Engineer: The target is a DUF4829 domain-containing protein from Desulforhabdus.

Target sequence: MSLIFILLLFSVSCATINKPKNDEKSLLIAVQGFLKAMKWEEYKIASVWVAPSAKEDFWKNIDRFQGKLHLLDYEIRDIGFQNPNPTKTVLLRCRYYSTSDPELRTKTLHQKWVFSVSPEGWQVLEPDLGGFLSEQP

Starting minibinder: SMKDKLIDDAVQVYQRAEYYLAENGIDDEEIKELLYELLKFILEQLGYSDDDDDDDDDDDDDYYYN

Backbone model:
Amino acid sequence: MSLIFILLLFSVSCATINKPKNDEKSLLIAVQGFLKAMKWEEYKIASVWVAPSAKEDFWKNIDRFQGKLHLLDYEIRDIGFQNPNPTKTVLLRCRYYSTSDPELRTKTLHQKWVFSVSPEGWQVLEPDLGGFLSEQP
Amino acid sequence: SMKDKLIDDAVQVYQRAEYYLAENGIDDEEIKELLYELLKFILEQLGYSDDDDDDDDDDDDDYYYN
Repeated sequence: MSLIFILLLFSVSCATINKPKNDEKSLLIAVQGFLKAMKWEEYKIASVWVAPSAKEDFWKNIDRFQGKLHLLDYEIRDIGFQNPNPTKTVLLRCRYYSTSDPELRTKTLHQKWVFSVSPEGWQVLEPDLGGFLSEQP
Repeated sequence: SMKDKLIDDAVQVYQRAEYYLAENGIDDEEIKELLYELLKFILEQLGYSDDDDDDDDDDDDDYYYN
């Protein structure tokens, strides 16, 4: 019997309730989970929100990011949910610094997110991490 | 695989808990941090972590990758 199944037994009366929703609140929660994992530098955890088609590019950028750039804080400026496009654009204002130059910098990311059916929930198709890295000579 | 499914389930439980907090107007950063730490702990127990530290250093010499 798996540990997670035991935890679900305690919440089974709540858990009979909801599949993930294709709504703005769920998108915001997913974006915040991804960014919190990035801020804590838990990149494997962050990857659970990365769409399969984007994982290769994600890890390529993380190989250049890890140990060199540190995300200090982030602010979700716009979710773009009123756009009828199934791919939602999320505007993020990120504050970060590099290990070699600890001056605090600000960058706006334009991430593309989509609601997936397997696994169910919002996933990032384009994390837009390359913008941080293109500023490195 | 069975671990991949458990990982997905853990993420779903985390997100459902966050959704419940939001539906009820609970915006307490300490509770949100606790939920994330719980997710992190569960994922680490399932082997889904960066393995960042252990320097596996039974080597008494250099790190070895070498």

Analyst: All structures and binding outcomes here come from computation, not from measurement.

Engineer: The binder's Tyr14, in helix 1, rests against target Trp49. Does p.Tyr14Trp strengthen predicted binding over the starting design?

Analyst: No, predicted binding weakens greatly, and no reliable pose emerges. The larger ring may not fit beside the target's tryptophan. The starting design remains the running best.

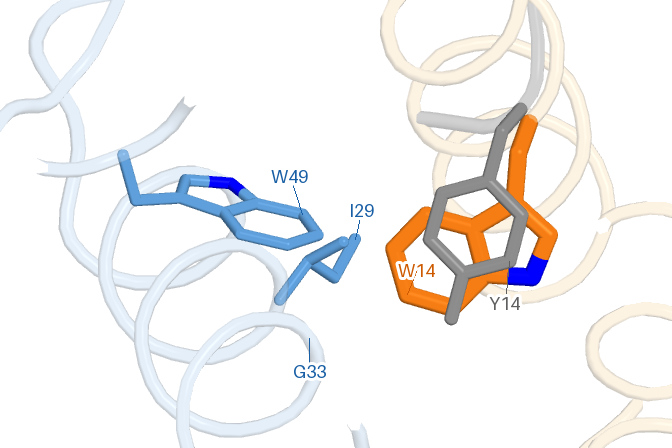
Binder mutation p.Tyr14Trp near target Ile29, Gly33 and Trp49, with the old side chain gray, the new one orange and target residues blue. Each close-up shows one of several predicted models, with close polar atoms joined by dashes; the text follows the consensus of the predictions, so the two can differ.

Engineer: Binder Glu18 in helix 1 meets target Ile29. Among the binder's loop residues, Ser49 grazes target Lys44 and Tyr64 has no stable contact. Claim: a candidate with p.Glu18Met, p.Ser49Leu and p.Tyr64Phe binds about as well as the running best. True or false?

Analyst: False; it is predicted to bind better and becomes the running best. Met18 keeps the Ile29 contact, Leu49 lies against target Lys44 and Ile45, and Phe64 stays uninvolved. Binder Tyr48 gains a hydrogen bond to the Lys44 backbone. Nonpolar side chains plausibly suit those isoleucines, though no mutation can be credited individually.

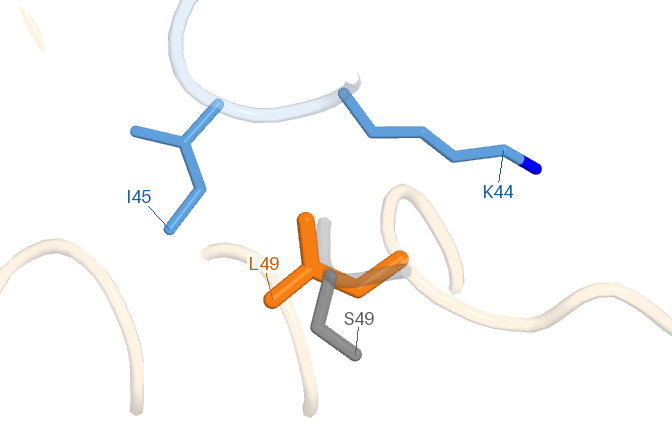
Mutation p.Ser49Leu with target Lys44 and Ile45.

Engineer: Binder Tyr19 hydrogen-bonds to target Asp23 and covers Lys25, Ser26 and Ile29. Binder Tyr36, in helix 2, hydrogen-bonds to target Glu42 and covers Lys36, Ala37 and Ile45. With p.Tyr19Lys and p.Tyr36His, does the binder become less sticky?

Analyst: Yes, far less sticky by prediction, with no dependable pose. Tyrosine offers a broad ring and a hydroxyl together, which these replacements probably cannot reproduce. Either could be responsible.

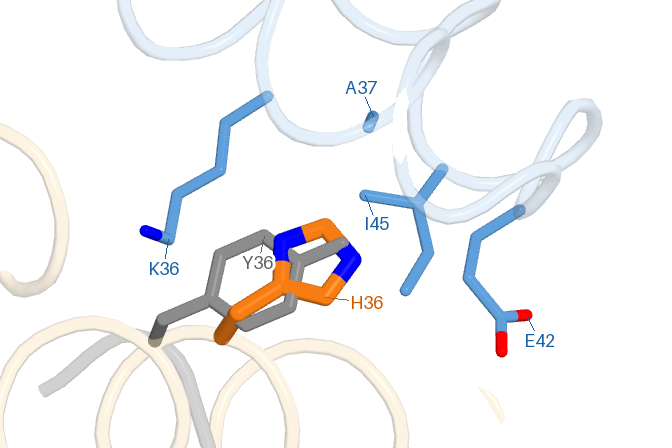
Mutation p.Tyr36His with target Lys36, Ala37, Glu42 and Ile45.

Engineer: Binder Val13 in helix 1 has no lasting target contact, Met18 touches target Ile29, and Leu49 touches target Lys44 and Ile45. How should p.Val13Ile with p.Met18Ile and p.Leu49Met rank against the running best?

Analyst: Far below it in predicted binding, and the binder cannot be placed with confidence. All three positions stay hydrophobic, so shape may matter, but the contacts identify no culprit.

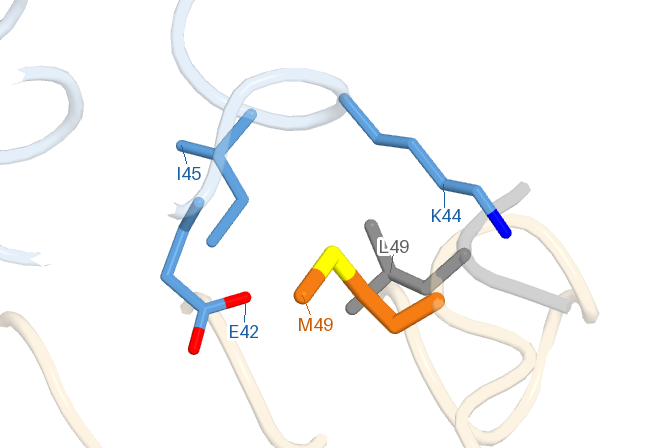
Mutation p.Leu49Met with target Glu42, Lys44 and Ile45.

Engineer: Is binding preserved with p.Val13Ala alone, which shrinks that same noncontacting valine?

Analyst: Preserved and improved, the prediction says, making this the running best. The pose shifts, and binder Ala13 and Ile42 both meet target Phe10. Alanine favors helices, and its small size may let Phe10 approach.

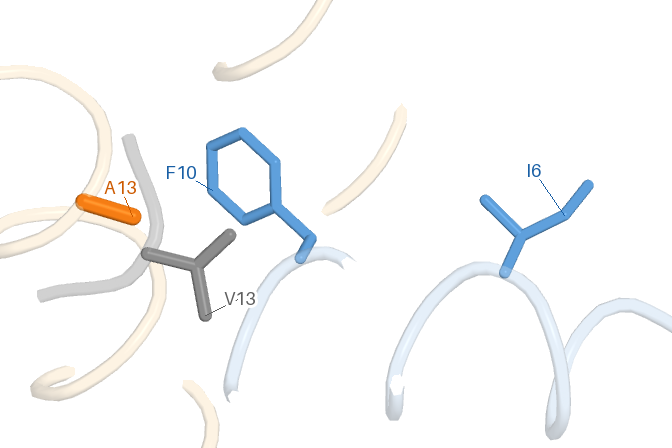
Mutation p.Val13Ala with target Ile6 and Phe10.

Engineer: In helix 2, binder Lys40 forms a salt bridge with target Glu42 and leans on Ile45, while binder Gln45 touches target Leu3. The binder's loop residue Asp58 has no stable contact. Do p.Lys40Glu, p.Gln45Val and p.Asp58Asn bring stronger binding?

Analyst: No, computed binding weakens sharply. Glu40 still touches Ile45 but puts a negative charge beside Glu42, while Val45 and Asn58 hold nothing steadily. The binder moves, losing the Phe10 contacts of Ala13 and Ile42 and the Lys44 contact of Leu49. Charge repulsion is a likely contributor, though it is not isolated.

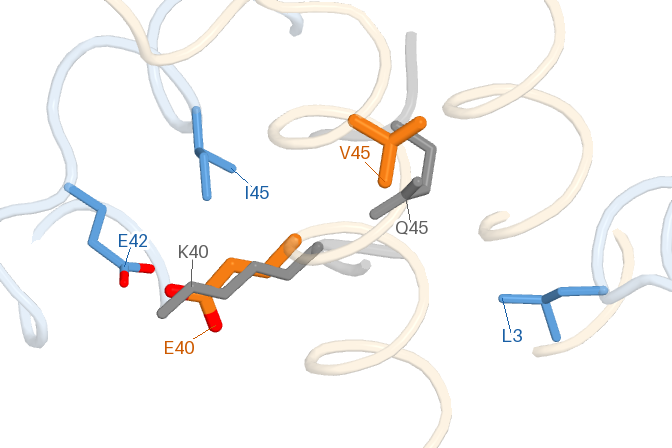
Mutations p.Lys40Glu and p.Gln45Val with target Leu3, Glu42 and Ile45.

Engineer: Binder Ile42 in helix 2 sits against target Leu7 and Phe10. Claim: the p.Ile42Thr candidate and the running best bind about equally. True or false?

Analyst: True, about equally in the prediction, so the running best stands. In a shifted pose, Thr42 keeps Leu7 but not Phe10, suggesting that this Phe10 contact adds little.

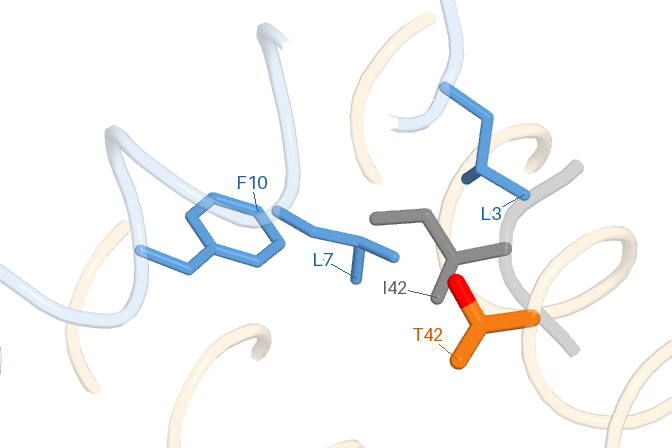
Mutation p.Ile42Thr with target Leu3, Leu7 and Phe10.

Engineer: Back to binder Lys40, on target Glu42 and Ile45, and binder Gln45, on target Leu3. Do p.Lys40Trp and p.Gln45Phe make the binder less sticky?

Analyst: Yes, it is predicted to be much less sticky, and its placement becomes uncertain. Tryptophan cannot form the salt bridge, and either ring might crowd the interface. Both candidates that remove Lys40 also change Gln45, so the effects remain entangled.

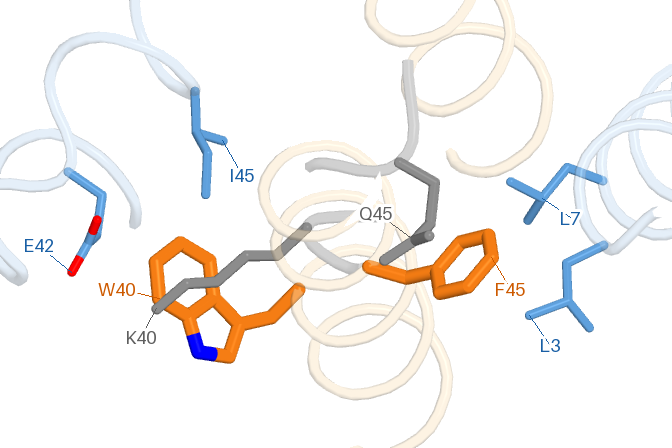
Mutations p.Lys40Trp and p.Gln45Phe with target Leu3, Leu7, Glu42 and Ile45.

Engineer: In helix 1, binder Asp8 touches target Pro119, and binder Gln15 contacts target Ile29 and hydrogen-bonds to Trp49. Where does p.Asp8Phe with p.Gln15Lys rank?

Analyst: Far below the running best in modelled binding, without a credible pose. Lysine cannot accept a hydrogen bond as glutamine can, and it brings charge to a nonpolar patch. That may explain the loss, although Phe8 could contribute.

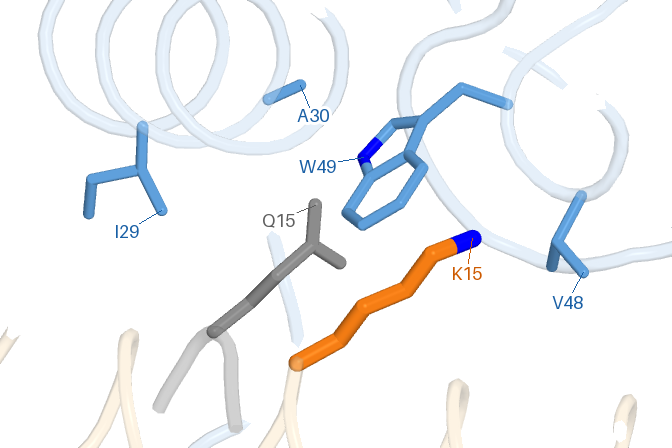
Mutation p.Gln15Lys with target Ile29, Ala30, Val48 and Trp49.

Engineer: Binder Glu23 in helix 1 forms a salt bridge with target Lys25, and binder Leu46 in helix 2 has no persistent target contact. Is binding preserved with p.Glu23Arg and p.Leu46Trp?

Analyst: No, predicted binding is greatly reduced. Arg23 only brushes target Ile17 and Asn18, Trp46 finds no partner, and the altered pose separates binder Ile42 from target Phe10. Losing the salt bridge probably hurts, but the bulky tryptophan could also disturb the binder's own packing.

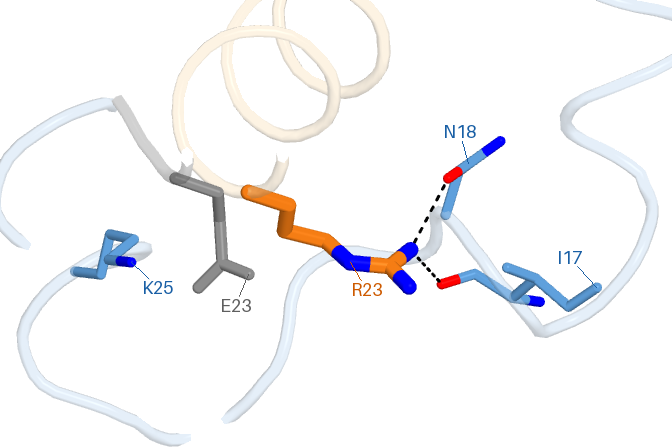
Mutation p.Glu23Arg with target Ile17, Asn18 and Lys25.

Engineer: Binder Tyr14 still lies on target Trp49, and binder Gln45 on target Leu3. Do p.Tyr14Ala and p.Gln45Ser give stronger binding than the running best?

Analyst: No, binding is expected to weaken greatly, and no trustworthy pose appears. Alanine would leave space where the ring meets Trp49, though shortening Gln45 may also cost something.

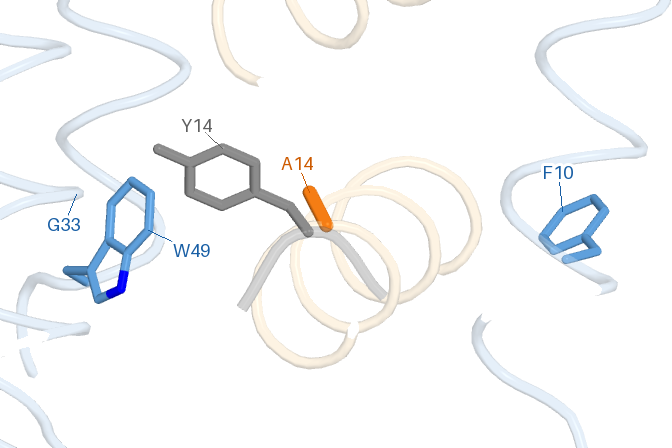
Mutation p.Tyr14Ala with target Phe10, Gly33 and Trp49.

Engineer: Binder Asp58 makes no regular contact from its loop. Claim: the p.Asp58Thr candidate binds about as well as the running best. True or false?

Analyst: True, the two are predicted to be about equal, and the mutation is not kept. Thr58 also stays off the target, so this charge seems dispensable. Binder Gln12 picks up target Pro20 without evident benefit.

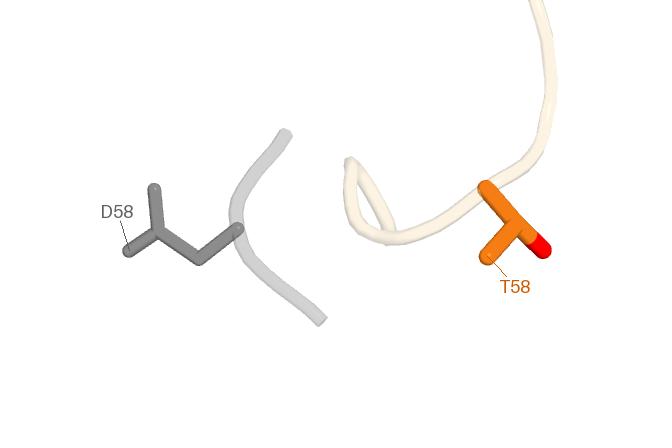
Mutation p.Asp58Thr, with the old binder overlaid on the new pose and no target residue near enough to draw.

Engineer: With p.Tyr14Thr alone, replacing the binder's ring against target Trp49, does the binder become less sticky?

Analyst: Yes, far less sticky in the prediction, with no convincing pose. Threonine has a hydroxyl but is short and less comfortable in a helix. Since larger and smaller replacements both fare badly, tyrosine's size and shape appear to matter.

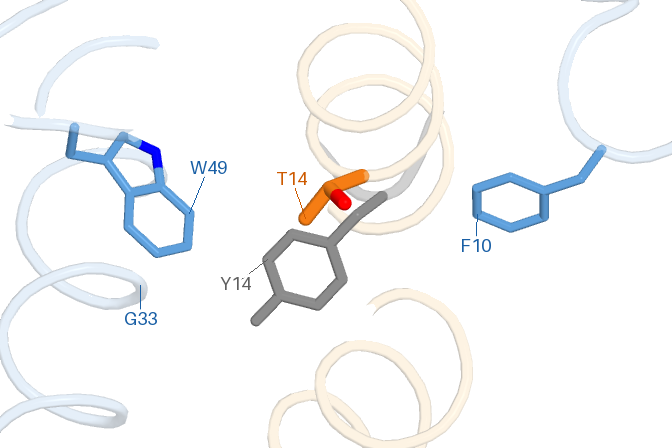
Mutation p.Tyr14Thr overlaid on the earlier design's pose, with target Phe10, Gly33 and Trp49.

Engineer: Binder Ala10 in helix 1 just grazes target Phe10. How should p.Ala10Met rank against the running best?

Analyst: Far below it for predicted binding, and the pose is unresolved. The light contact may mark a tight space with no room for a longer side chain.

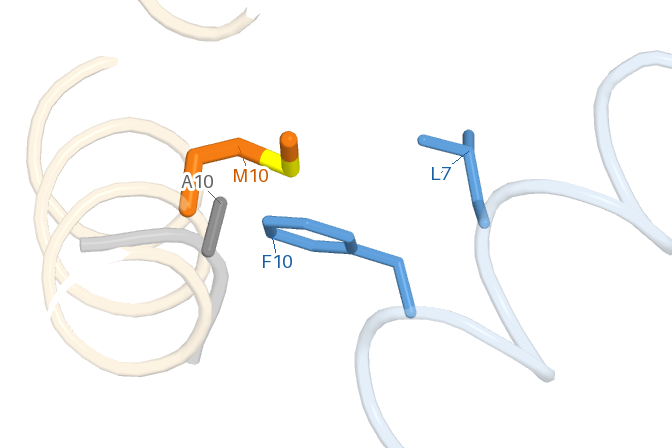
Mutation p.Ala10Met overlaid on the earlier design's pose, with target Leu7 and Phe10.

Engineer: Take that same Ala10, the noncontacting Asp58, and binder Tyr36, which spans target Lys36, Ala37, Glu42 and Ile45 and hydrogen-bonds to Glu42. Is binding preserved with p.Ala10Asp, p.Tyr36Asn and p.Asp58Tyr?

Analyst: No, computed binding drops steeply, leaving no reliable pose. Asp10 would put charge near the target's hydrophobic Phe10, and Asn36 lacks tyrosine's reach and surface. Both are plausible causes, but the three mutations cannot be separated.

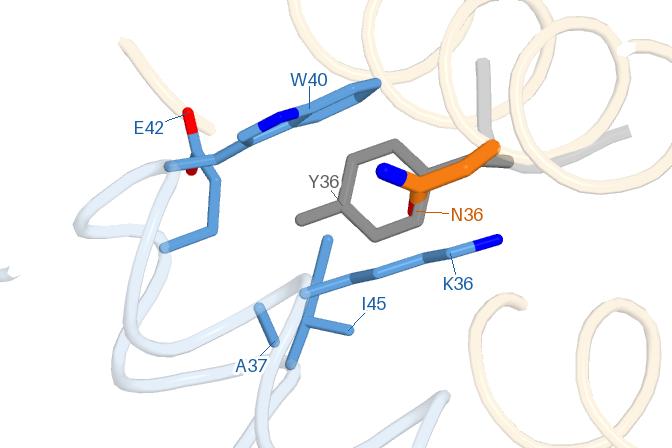
Mutation p.Tyr36Asn with target Lys36, Ala37, Trp40, Glu42 and Ile45.

Engineer: Binder Asp8 touches target Pro119, binder Gln12 in helix 1 skims target Glu120, and the binder's loop residue Tyr65 has no firm contact. Do p.Asp8Tyr, p.Gln12Asn and p.Tyr65Phe strengthen binding?

Analyst: No; predicted binding roughly matches the running best, which stays. Tyr8 keeps Pro119, Asn12 meets target Pro20, and Phe65 remains free. The pose shifts, bringing binder Gln15 against target Ala30. Position 8 apparently tolerates a ring, which points more toward p.Gln15Lys as the trouble in the earlier pair.

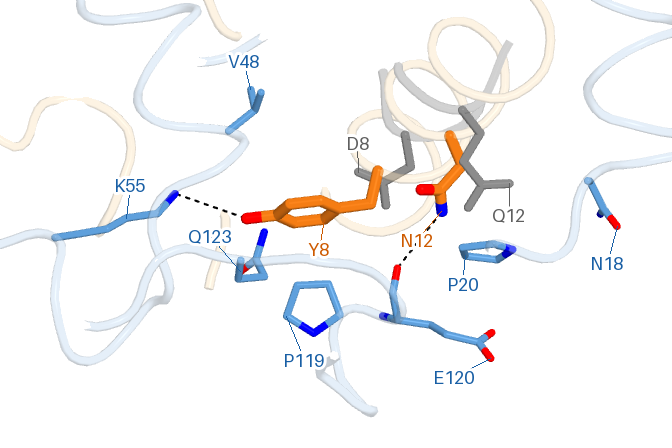
Mutations p.Asp8Tyr and p.Gln12Asn with target residues including Pro20, Pro119 and Glu120.

Engineer: Binder Gln15 touches target Ile29 and hydrogen-bonds to Trp49, while the binder's loop residue Asp51 brushes target Lys44. Claim: p.Gln15Tyr with p.Asp51Leu binds about as well as the running best. True or false?

Analyst: False; it is predicted to bind far worse. Tyr15 contacts target Pro20, Ser26 and Ile29 and hydrogen-bonds to Ser26, while Leu51 lies against Lys44. But the pose changes, the Trp49 hydrogen bond disappears, and binder Ile42 leaves target Phe10. The new contacts may not compensate for that bond, though removing an acid near Lys44 could matter too.

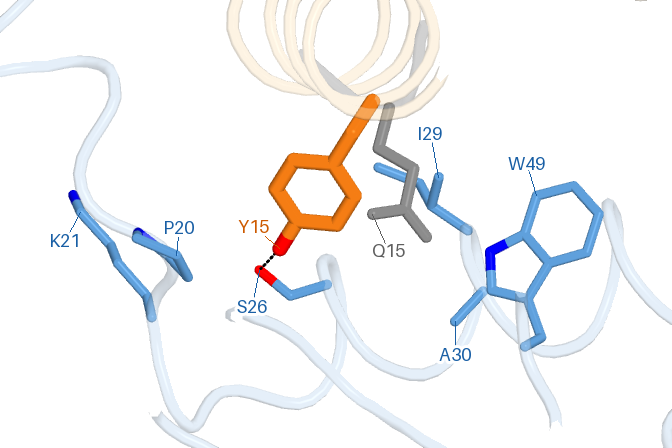
Mutation p.Gln15Tyr with target residues including Pro20, Ser26, Ile29 and Trp49.

Engineer: Binder Leu6 in helix 1 has no sustained target contact. Binder Glu33 in helix 2 forms a salt bridge with target Lys36 and touches Trp40. Do p.Leu6Lys and p.Glu33Asp make the binder less sticky?

Analyst: No, it is predicted to be stickier, and becomes the running best. Asp33 keeps the salt bridge but leaves Trp40, and Lys6 stays clear of the target. The pose shifts, and binder Ala13 and Ile42 lose target Phe10. These contacts do not explain the gain, and neither mutation is isolated.

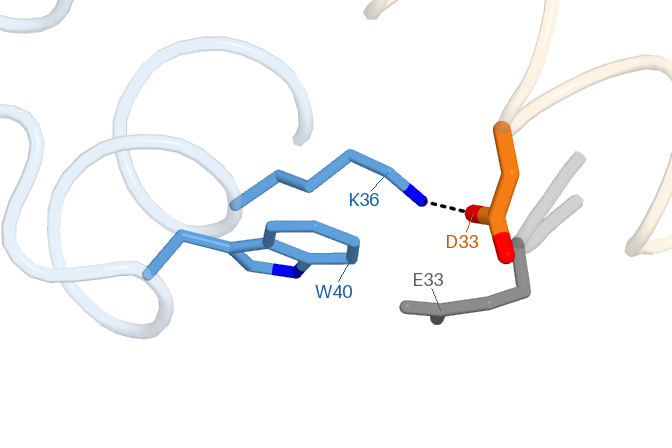
Mutation p.Glu33Asp with target Lys36 and Trp40.

Engineer: Which design is best overall?

Analyst: That last candidate, carrying p.Leu6Lys, p.Val13Ala, p.Glu18Met, p.Glu33Asp, p.Ser49Leu and p.Tyr64Phe. It is predicted to bind far better than the start, with a confidently modelled interface.

Final sequence: SMKDKKIDDAVQAYQRAMYYLAENGIDDEEIKDLLYELLKFILEQLGYLDDDDDDDDDDDDDYFYN

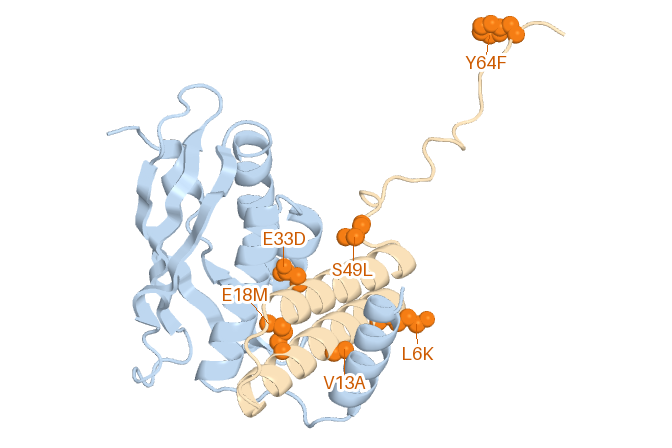
The final complex, with the target pale blue, the binder pale orange and side chains that differ from the start as orange spheres.

Engineer: What does this target want from a binder?

Analyst: The predictions favor nonpolar packing bordered by matched polar groups. In helix 1, binder Val11 and Tyr14 lie on target Trp49, with tyrosine preferred over every replacement tried at 14. Binder Gln15 supplies an amide to hydrogen-bond with Trp49, and joins Met18 and Tyr19 around target Ile29. Binder Tyr36, Leu43 and Leu49 offer nonpolar surface to target Ile45, while Tyr48 engages target Lys44, Ser47 and Val48. Val11, Leu43 and Tyr48 are never varied, so their support is only structural.

The favored designs pair binder acids at 23 and 33 with target Lys25 and Lys36, and binder Lys40 with target Glu42. The hydroxyls of binder Tyr19 and Tyr36 reach target Asp23 and Glu42. Alanine suits binder positions 10 and 13, while 8, 12, 42, 58 and 65 tolerate some change.

The predictions argue against enlarging Ala10 or replacing Tyr14. Less certainly, because other mutations come along, they disfavor reversing the paired charges at 23 and 40 or replacing Gln15, Tyr19, Tyr36 or Gln45. Contact with target Phe10 appears optional, and extra contacts alone do not ensure stronger predicted binding.